Researcher: The target is a bacterial OmpR/PhoB-type domain-containing protein.

Target sequence: MQVELVRWPTEPERLRQMREDGTPRLVLVAEDATPPLTTDVLEDWIRLPATDEDVESRVQVLDDRVRATASGAPELDEHGLLHFGGRWVPLPPVEMRLIAAMLDRYRTVVSREALSRAGWPETVPGRNVLDVHIVRLRRRVADLGLVIRTVRSRGYLLEEGSLESAGA

Starting minibinder: SILIEYFNSYLRMLDRFARSGKYSDADVEKLFRGFVDFLIDMRNSDGGYTDEMILRYYRMFKEAYDEVMRAR

Predicted starting complex, target first:
Amino acid sequence: MQVELVRWPTEPERLRQMREDGTPRLVLVAEDATPPLTTDVLEDWIRLPATDEDVESRVQVLDDRVRATASGAPELDEHGLLHFGGRWVPLPPVEMRLIAAMLDRYRTVVSREALSRAGWPETVPGRNVLDVHIVRLRRRVADLGLVIRTVRSRGYLLEEGSLESAGA
Amino acid sequence: SILIEYFNSYLRMLDRFARSGKYSDADVEKLFRGFVDFLIDMRNSDGGYTDEMILRYYRMFKEAYDEVMRAR
């Protein structure tokens, strides 16, 4: 997600929605208004009038915090969007359930049996069905800098890609 | 079927994007590309999806996408 600008106190509903959604935001506080209280590391404020340079500086600090926070763990929202590092990808229903299981044990191996139960709670899929979905999922999460590592004979895990794997 | 279920899921995402002030035009386009990537996966699968079926879902989603972009 990009850092969004929101006006206070003129846009109180928009600020509430951003706080609920976890959207990184810089609050532009009207000259005579009291800044809103926050305990959320994704939020900062600046009083207007402000120079473009000062606004950009505050946005950059927030962007750095978002990257630092996101390196802890990815987040899956209730709508099927996987968020990490201020970016997102959409996941369809089976892949959403598989990622949820891997996030519950982030950086830890999840067995093929556990993944099969998560992705297909009502049936037992054929052996190759999981692998096909993992290939699709691996491709989708790569855009976030995430990797799904195969652990031979044990299952799969989700982790952040190494600097070498991300190799620019 | 998985095609219908995934299509409905992407339509719900699109509707949320359209109703929220949080998503840019670039975000909506990214969602559209994500749906196209899914359709490519279905076309290449053993699921028996014909080109005609794939194109039908593409056109339905494209029509919804165009309506959202026109309204922005």
């Amino acid at each position: 997600m990009q850092v969004e600008l929101v006006r206070w106190p003129t846009e109180p509903e928009r600020l509430r929605q951003m706080r609920e959604d976890g959207t990184p935001r810089l609050v532009l506080v009207a000259e005579d208004a009291t800044p809103p209280l926050t305990t959320d590391v994704l939020e900062d404020w600046i009083r207007l009038p402000a120079t473009d340079e000062d606004v950009e500086s505050r946005v950059q600090v927030l962007d750095d915090r978002v990257r630092a926070t996101a390196s802890g763990a990815p987040e899956l929202d209730e709508h099927g969007l996987l968020h990490f590092g201020g970016r997102w990808v959409p996941l369809p229903p089976v892949e959403m359930r598989l990622i949820a299981a891997m996030l519950d044990r982030y950086r830890t191996v999840v067995s093929r049996e556990a993944l099969s139960r998560a992705g297909w709670p009502e049936t037992v899929p054929g052996r190759n069905v999981l692998d096909v979905h993992i290939v699709r999922l691996r491709r989708r999460v790569a855009d976030l800098g995430l990797v799904i590592r195969t652990v031979r004979s044990r299952g799969y895990l989700l982790e952040e890609g190494s600097l070498e794997s991300a190799g620019a | 079927s998985i095609l219908i279920e995934y299509f409905n899921s992407y339509l719900r995402m699109l509707d949320r994007f359209a109703r929220s002030g949080k998503y840019s035009d670039a975000d909506v386009e990214k969602l559209f590309r994500g749906f196209v990537d899914f359709l490519i996966d279905m076309r290449n699968s053993d699921g028996g999806y014909t080109d005609e079926m794939i194109l039908r879902y593409y056109r339905m989603f494209k029509e919804a996408y165009d309506e959202v972009m026109r309204a922005r």

Modeller: All structures and binding outcomes here are predictions, with no measurements behind them.

Researcher: Binder E5 packs against target P93. What happens to binding with E to R at position 5?

Modeller: Predicted binding deteriorates sharply, and the design has no reliable pose. Repulsion from nearby target R97 is one possible reason.

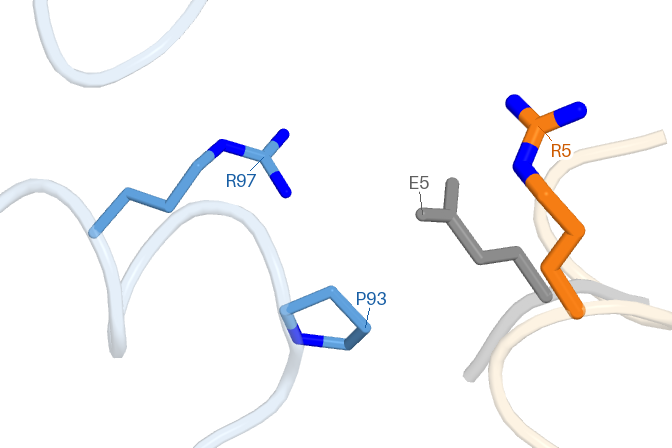
E to R at position 5 near P93 and R97, with the old side chain gray, the new one orange and target residues blue. These views use one predicted model apiece and draw its polar contacts as dashes; the discussion ignores those that don't recur across predictions.

Researcher: What does E to L at position 5, against the same proline, do to the interaction?

Modeller: It is predicted to loosen it greatly. No clear binding mode emerges to explain why, and the start remains the running best.

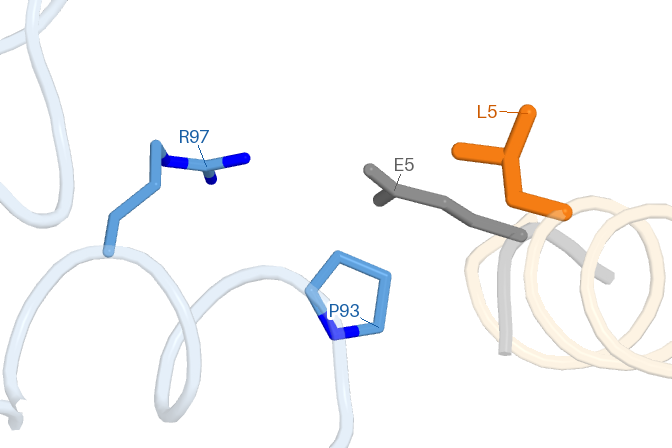
E to L at position 5, with target P93 and R97.

Researcher: Binder Y6 touches target P92, P93 and V94, hydrogen-bonding to the V94 backbone and E95, while binder D27 meets target W88. Does Y to R at position 6, with D to A at position 27, weaken binding?

Modeller: Yes, it is predicted to. The binder's placement becomes uncertain, and neither mutation can be blamed alone.

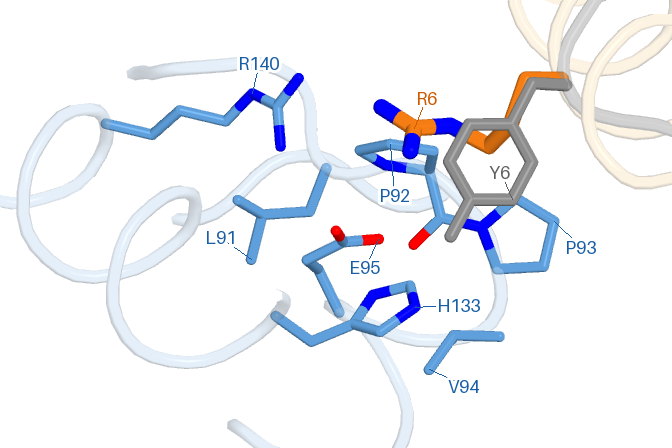
Y to R at position 6, overlaid on the earlier pose, with target residues including P92, P93, V94 and E95.

Researcher: Binder Y10 rests on target P90 and P92. What's the likely effect of Y to D at position 10?

Modeller: A large predicted loss in binding, with no dependable pose. A short, charged side chain probably makes a poor cover for these nonpolar rings.

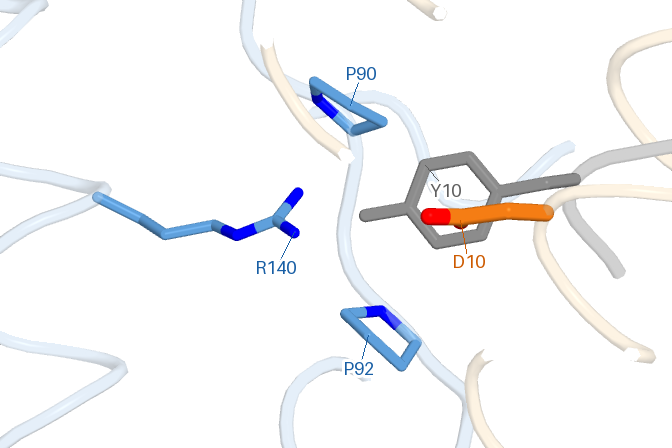
Y to D at position 10, with target P90, P92 and R140.

Researcher: Is binding worse or better with Y to F at position 10, over those same prolines?

Modeller: Far better in the prediction, and this becomes the running best. Phenylalanine keeps both contacts, perhaps sparing the cost of burying a hydroxyl in this setting. Elsewhere, binder Y6 loses its hydrogen bond to target E95, and binder D41 comes close to that like charge.

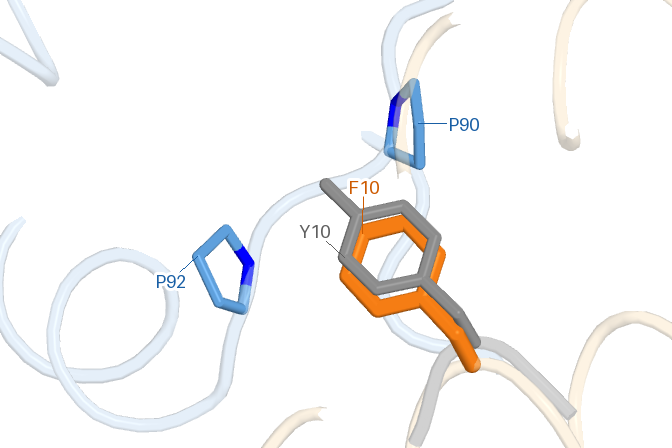
Y to F at position 10, with target P90 and P92.

Researcher: Binder K30 lies against target W88 and hydrogen-bonds to its backbone. How would you rate K to A at position 30?

Modeller: Harmful to predicted binding. Alanine still touches W88 but loses the hydrogen bond, which may matter in this design, even though binder Y6 regains its bond to target E95.

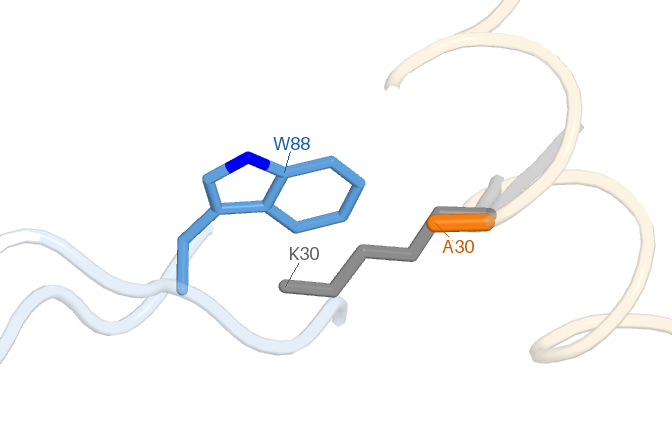
K to A at position 30, with target W88.

Researcher: Binder I2 only grazes target H133. What happens with I to E at position 2?

Modeller: Computed binding stays about level. Glutamate hydrogen-bonds to H133, perhaps just repaying the cost of shedding water. The mutation is not kept.

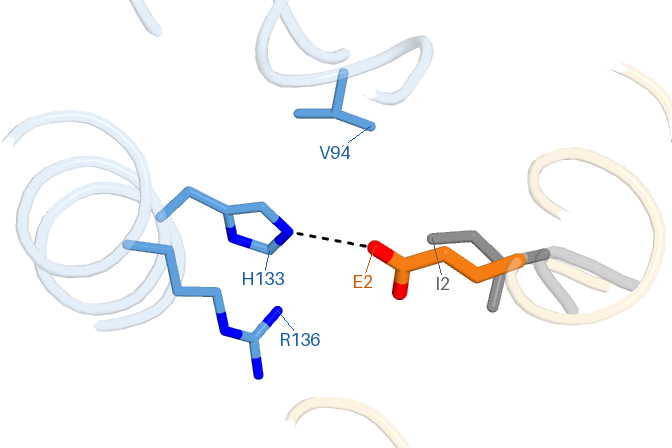
I to E at position 2, with the old binder overlaid on the new pose beside target V94, H133 and R136.

Researcher: Binder D27 contacts target W88. What does D to M at position 27 do to the interaction?

Modeller: It loosens the modelled interaction severely. Methionine might seem a natural partner for tryptophan, but no trustworthy pose results, so the cause is unclear.

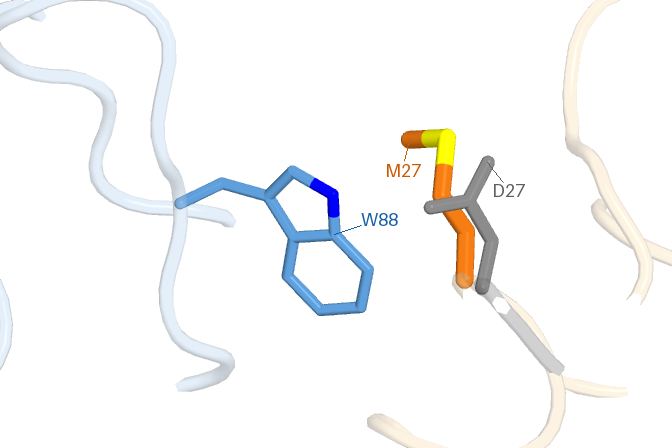
D to M at position 27, overlaid on the earlier pose beside target W88.

Researcher: Binder M13 touches target G80. Binder D41 sits near target E95, leans on R136 and forms salt bridges with R139 and R140. Does M to L at position 13, with D to E at position 41, weaken binding?

Modeller: Yes, according to the prediction. L13 meets target H79 and L81, while E41 keeps the arginine contacts and avoids E95. Binder R16 trades a hydrogen bond to target H79 for a salt bridge with D77. These contacts neither explain the loss nor single out one mutation.

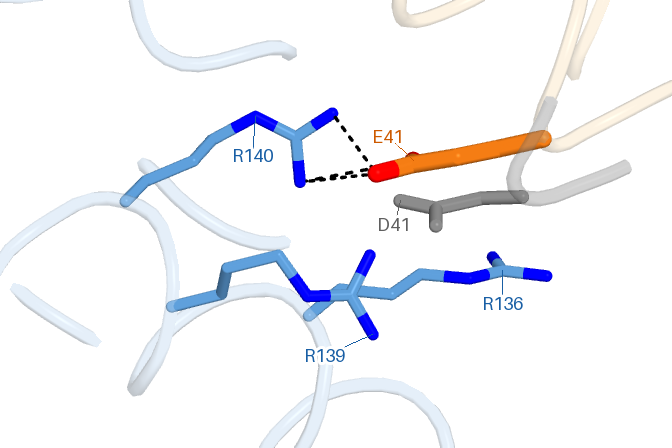
D to E at position 41, with target R136, R139 and R140.

Researcher: Binder I2 brushes target H133, and binder R16 packs against and hydrogen-bonds to target H79. What's the likely effect of I to E at position 2 with R to M at position 16?

Modeller: A predicted gain, so both join the running best. E2 hydrogen-bonds to H133, and M16 keeps only the packing against H79. Binder E5 gains a salt bridge with target R97, and binder D41 a backbone hydrogen bond to target R136. Since E2 alone is neutral, the benefit probably comes from M16 or the combination.

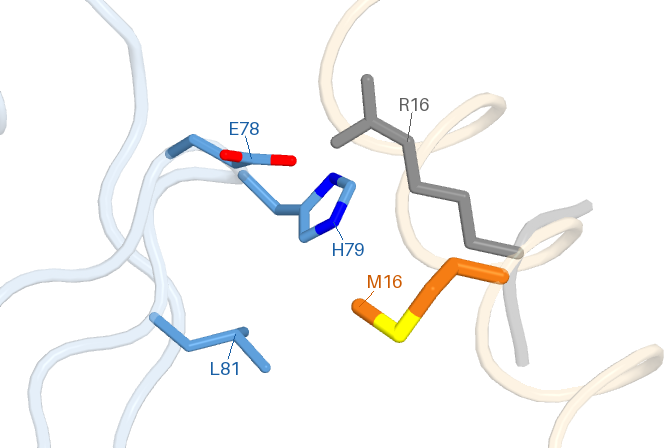
R to M at position 16, with target E78, H79 and L81.

Researcher: Binder E5 now engages both target P93 and R97. Is binding worse or better with E to Q at position 5?

Modeller: Neither; predicted binding is about unchanged, and E5 stays. Glutamine loses the salt bridge and scarcely reaches P93, suggesting that these contacts add little here.

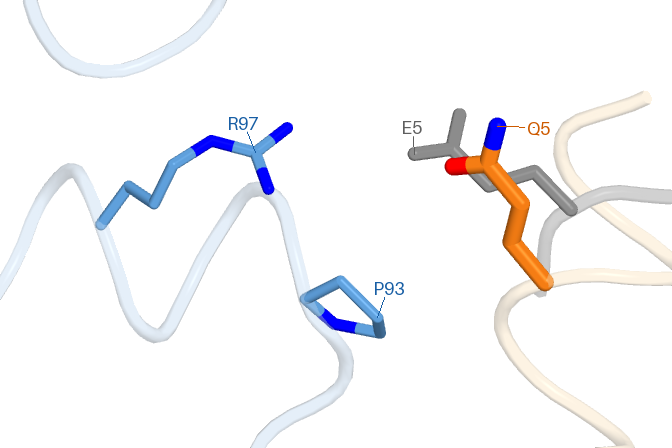
E to Q at position 5, with target P93 and R97.

Researcher: Binder K30 still holds target W88 by packing and a backbone hydrogen bond. How would you rate K to L at position 30?

Modeller: Most likely harmful, by the prediction. Like alanine, leucine touches W88 without the hydrogen bond, so extra nonpolar bulk apparently does not compensate in this design.

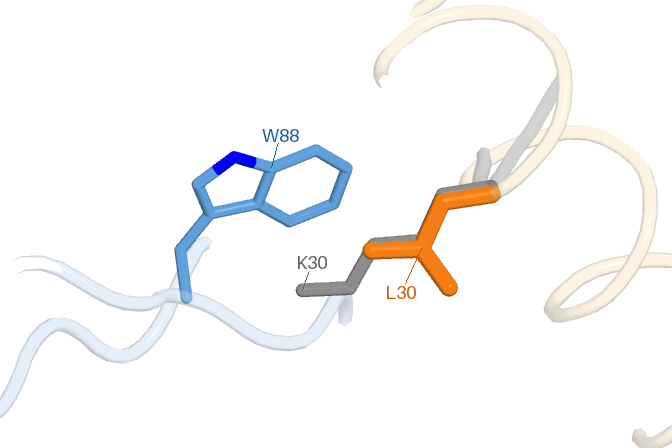
K to L at position 30, with target W88.

Researcher: Returning to binder E5 and its contacts with target P93 and R97, what happens with E to V at position 5?

Modeller: Binding is expected to stay level, so the running best stands. Valine skims P93 without a salt bridge, and binder Y23 picks up target L81. The contrast with leucine's large loss may reflect the changed background.

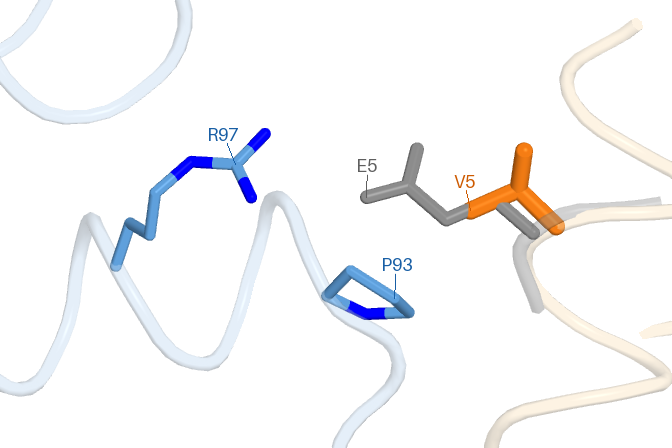
E to V at position 5, with target P93 and R97.

Researcher: Binder Y6 covers target P92, P93 and V94. What does Y to G at position 6 do to the interaction?

Modeller: It tightens the predicted interaction, giving a new running best. Glycine hardly meets P93, but binder E2 now packs against target V94 and H133 and forms a salt bridge with R136. Binder D41 loses its salt bridge and backbone hydrogen bond to that arginine. Removing the ring may let E2 settle closer.

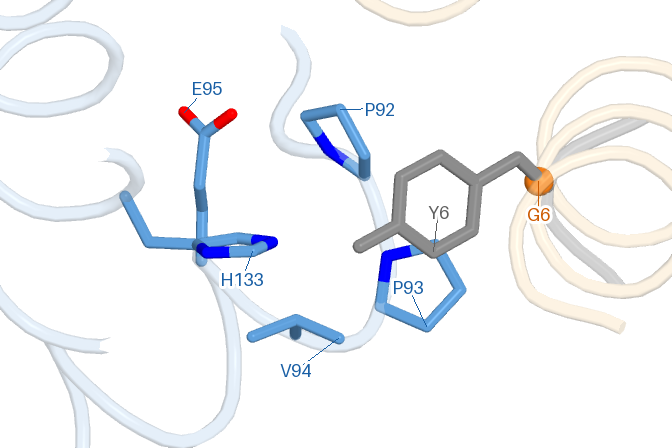
Y to G at position 6, with target P92, P93, V94, E95 and H133.

Researcher: Binder K30 retains its packing and hydrogen bond with target W88. In this design, does K to A at position 30 weaken binding?

Modeller: No, modelled binding looks unaffected, and K30 stays. Alanine again keeps only the packing, so the hydrogen bond's value seems to depend on the rest of the binder.

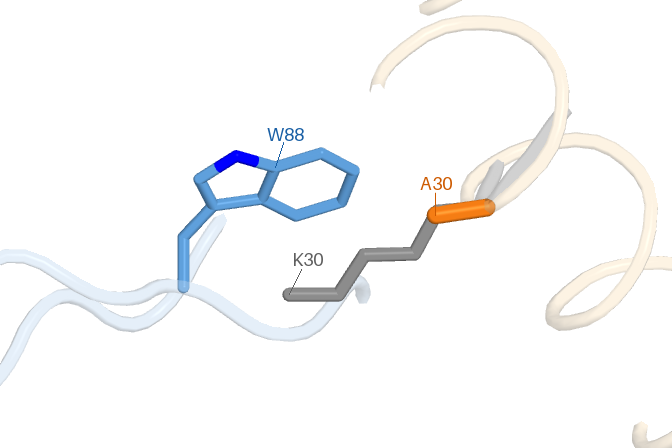
K to A at position 30, with target W88.

Researcher: Binder G34 makes only glancing contact with target P90. What's the likely effect of G to E at position 34?

Modeller: No real change is predicted, so G34 remains. Glutamate packs against P90 and forms a salt bridge with target R140, but repulsion from target D143 may cancel the benefit.

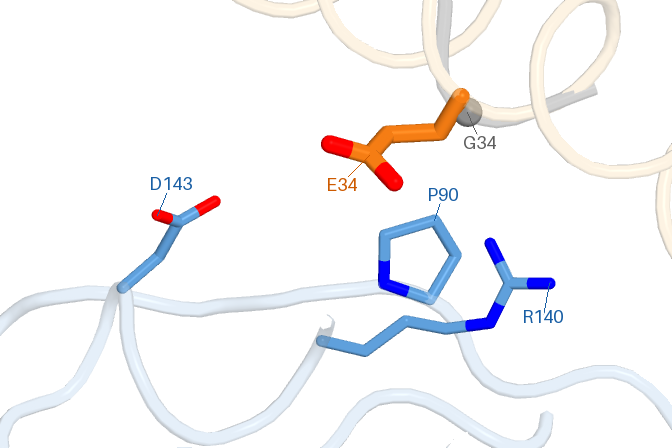
G to E at position 34, with target P90, R140 and D143.

Researcher: Binder F10 covers target P90 and P92, while binder L55, on helix 3, has no lasting target contact. Is binding worse or better with F to Y at position 10 and L to N at position 55?

Modeller: Neither, as computed, and the pair is not kept. Y10 covers both prolines, N55 makes no steady contact, and binder M13 gains target L81. Phenylalanine's earlier advantage may depend on the background, though the second mutation clouds the comparison.

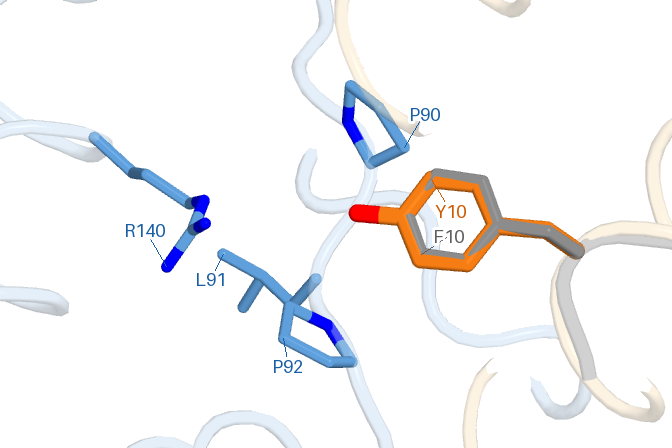
F to Y at position 10, with target P90, L91, P92 and R140.

Researcher: Binder M13 touches target H79, G80 and P90. How would you rate M to L at position 13 alone?

Modeller: Neutral for predicted binding, so M13 stays. Leucine contacts target H79 and L81, probably exchanging one patch of packing for a comparable one.

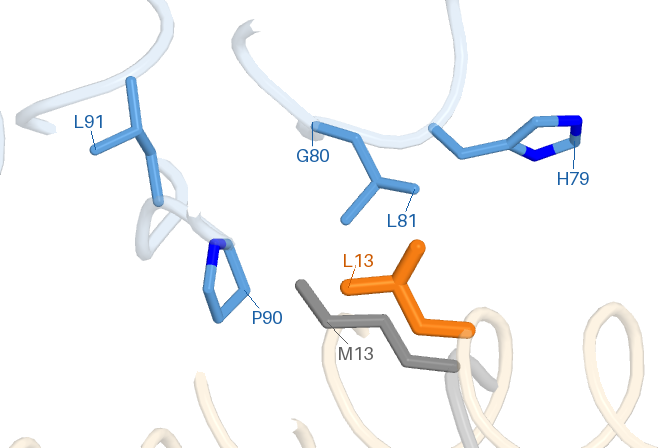
M to L at position 13, with target H79, G80, L81, P90 and L91.

Researcher: Which design is best overall?

Modeller: The one carrying E2, G6, F10 and M16. It has a confidently modelled interface and is predicted to bind far better than the start.

Final sequence: SELIEGFNSFLRMLDMFARSGKYSDADVEKLFRGFVDFLIDMRNSDGGYTDEMILRYYRMFKEAYDEVMRAR

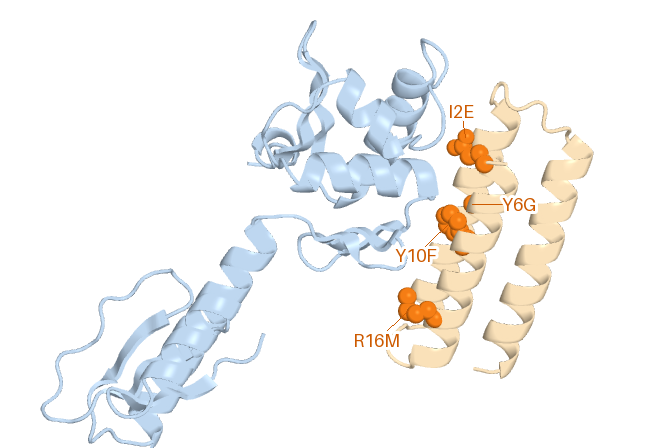
The final complex, with the target pale blue, the binder pale orange and side chains that differ from the start as orange spheres.

Researcher: What does this target want from a binder?

Modeller: The predictions favor nonpolar cover for target P90 and P92, supplied by binder F10, M13, L31 and F38. Position 10 suits an aromatic ring, with phenylalanine the safer choice. Binder M16 lies against target H79, and binder F17 against target L81 and W88. Binder D27 and K30 also meet W88, and no replacement tried improves on them.

Acidic binder residues suit the target's basic helix, with E2 at H133 and R136, and D41 at R139 and R140. Glycine at binder position 6 is favored alongside E2, perhaps for the room it leaves.

The predictions argue against aspartate at binder position 10, methionine at 27, leucine at 30 and, at least in the starting design, arginine or leucine at 5. An added contact does not guarantee a predicted gain, and a mutation's effect can change with the design around it.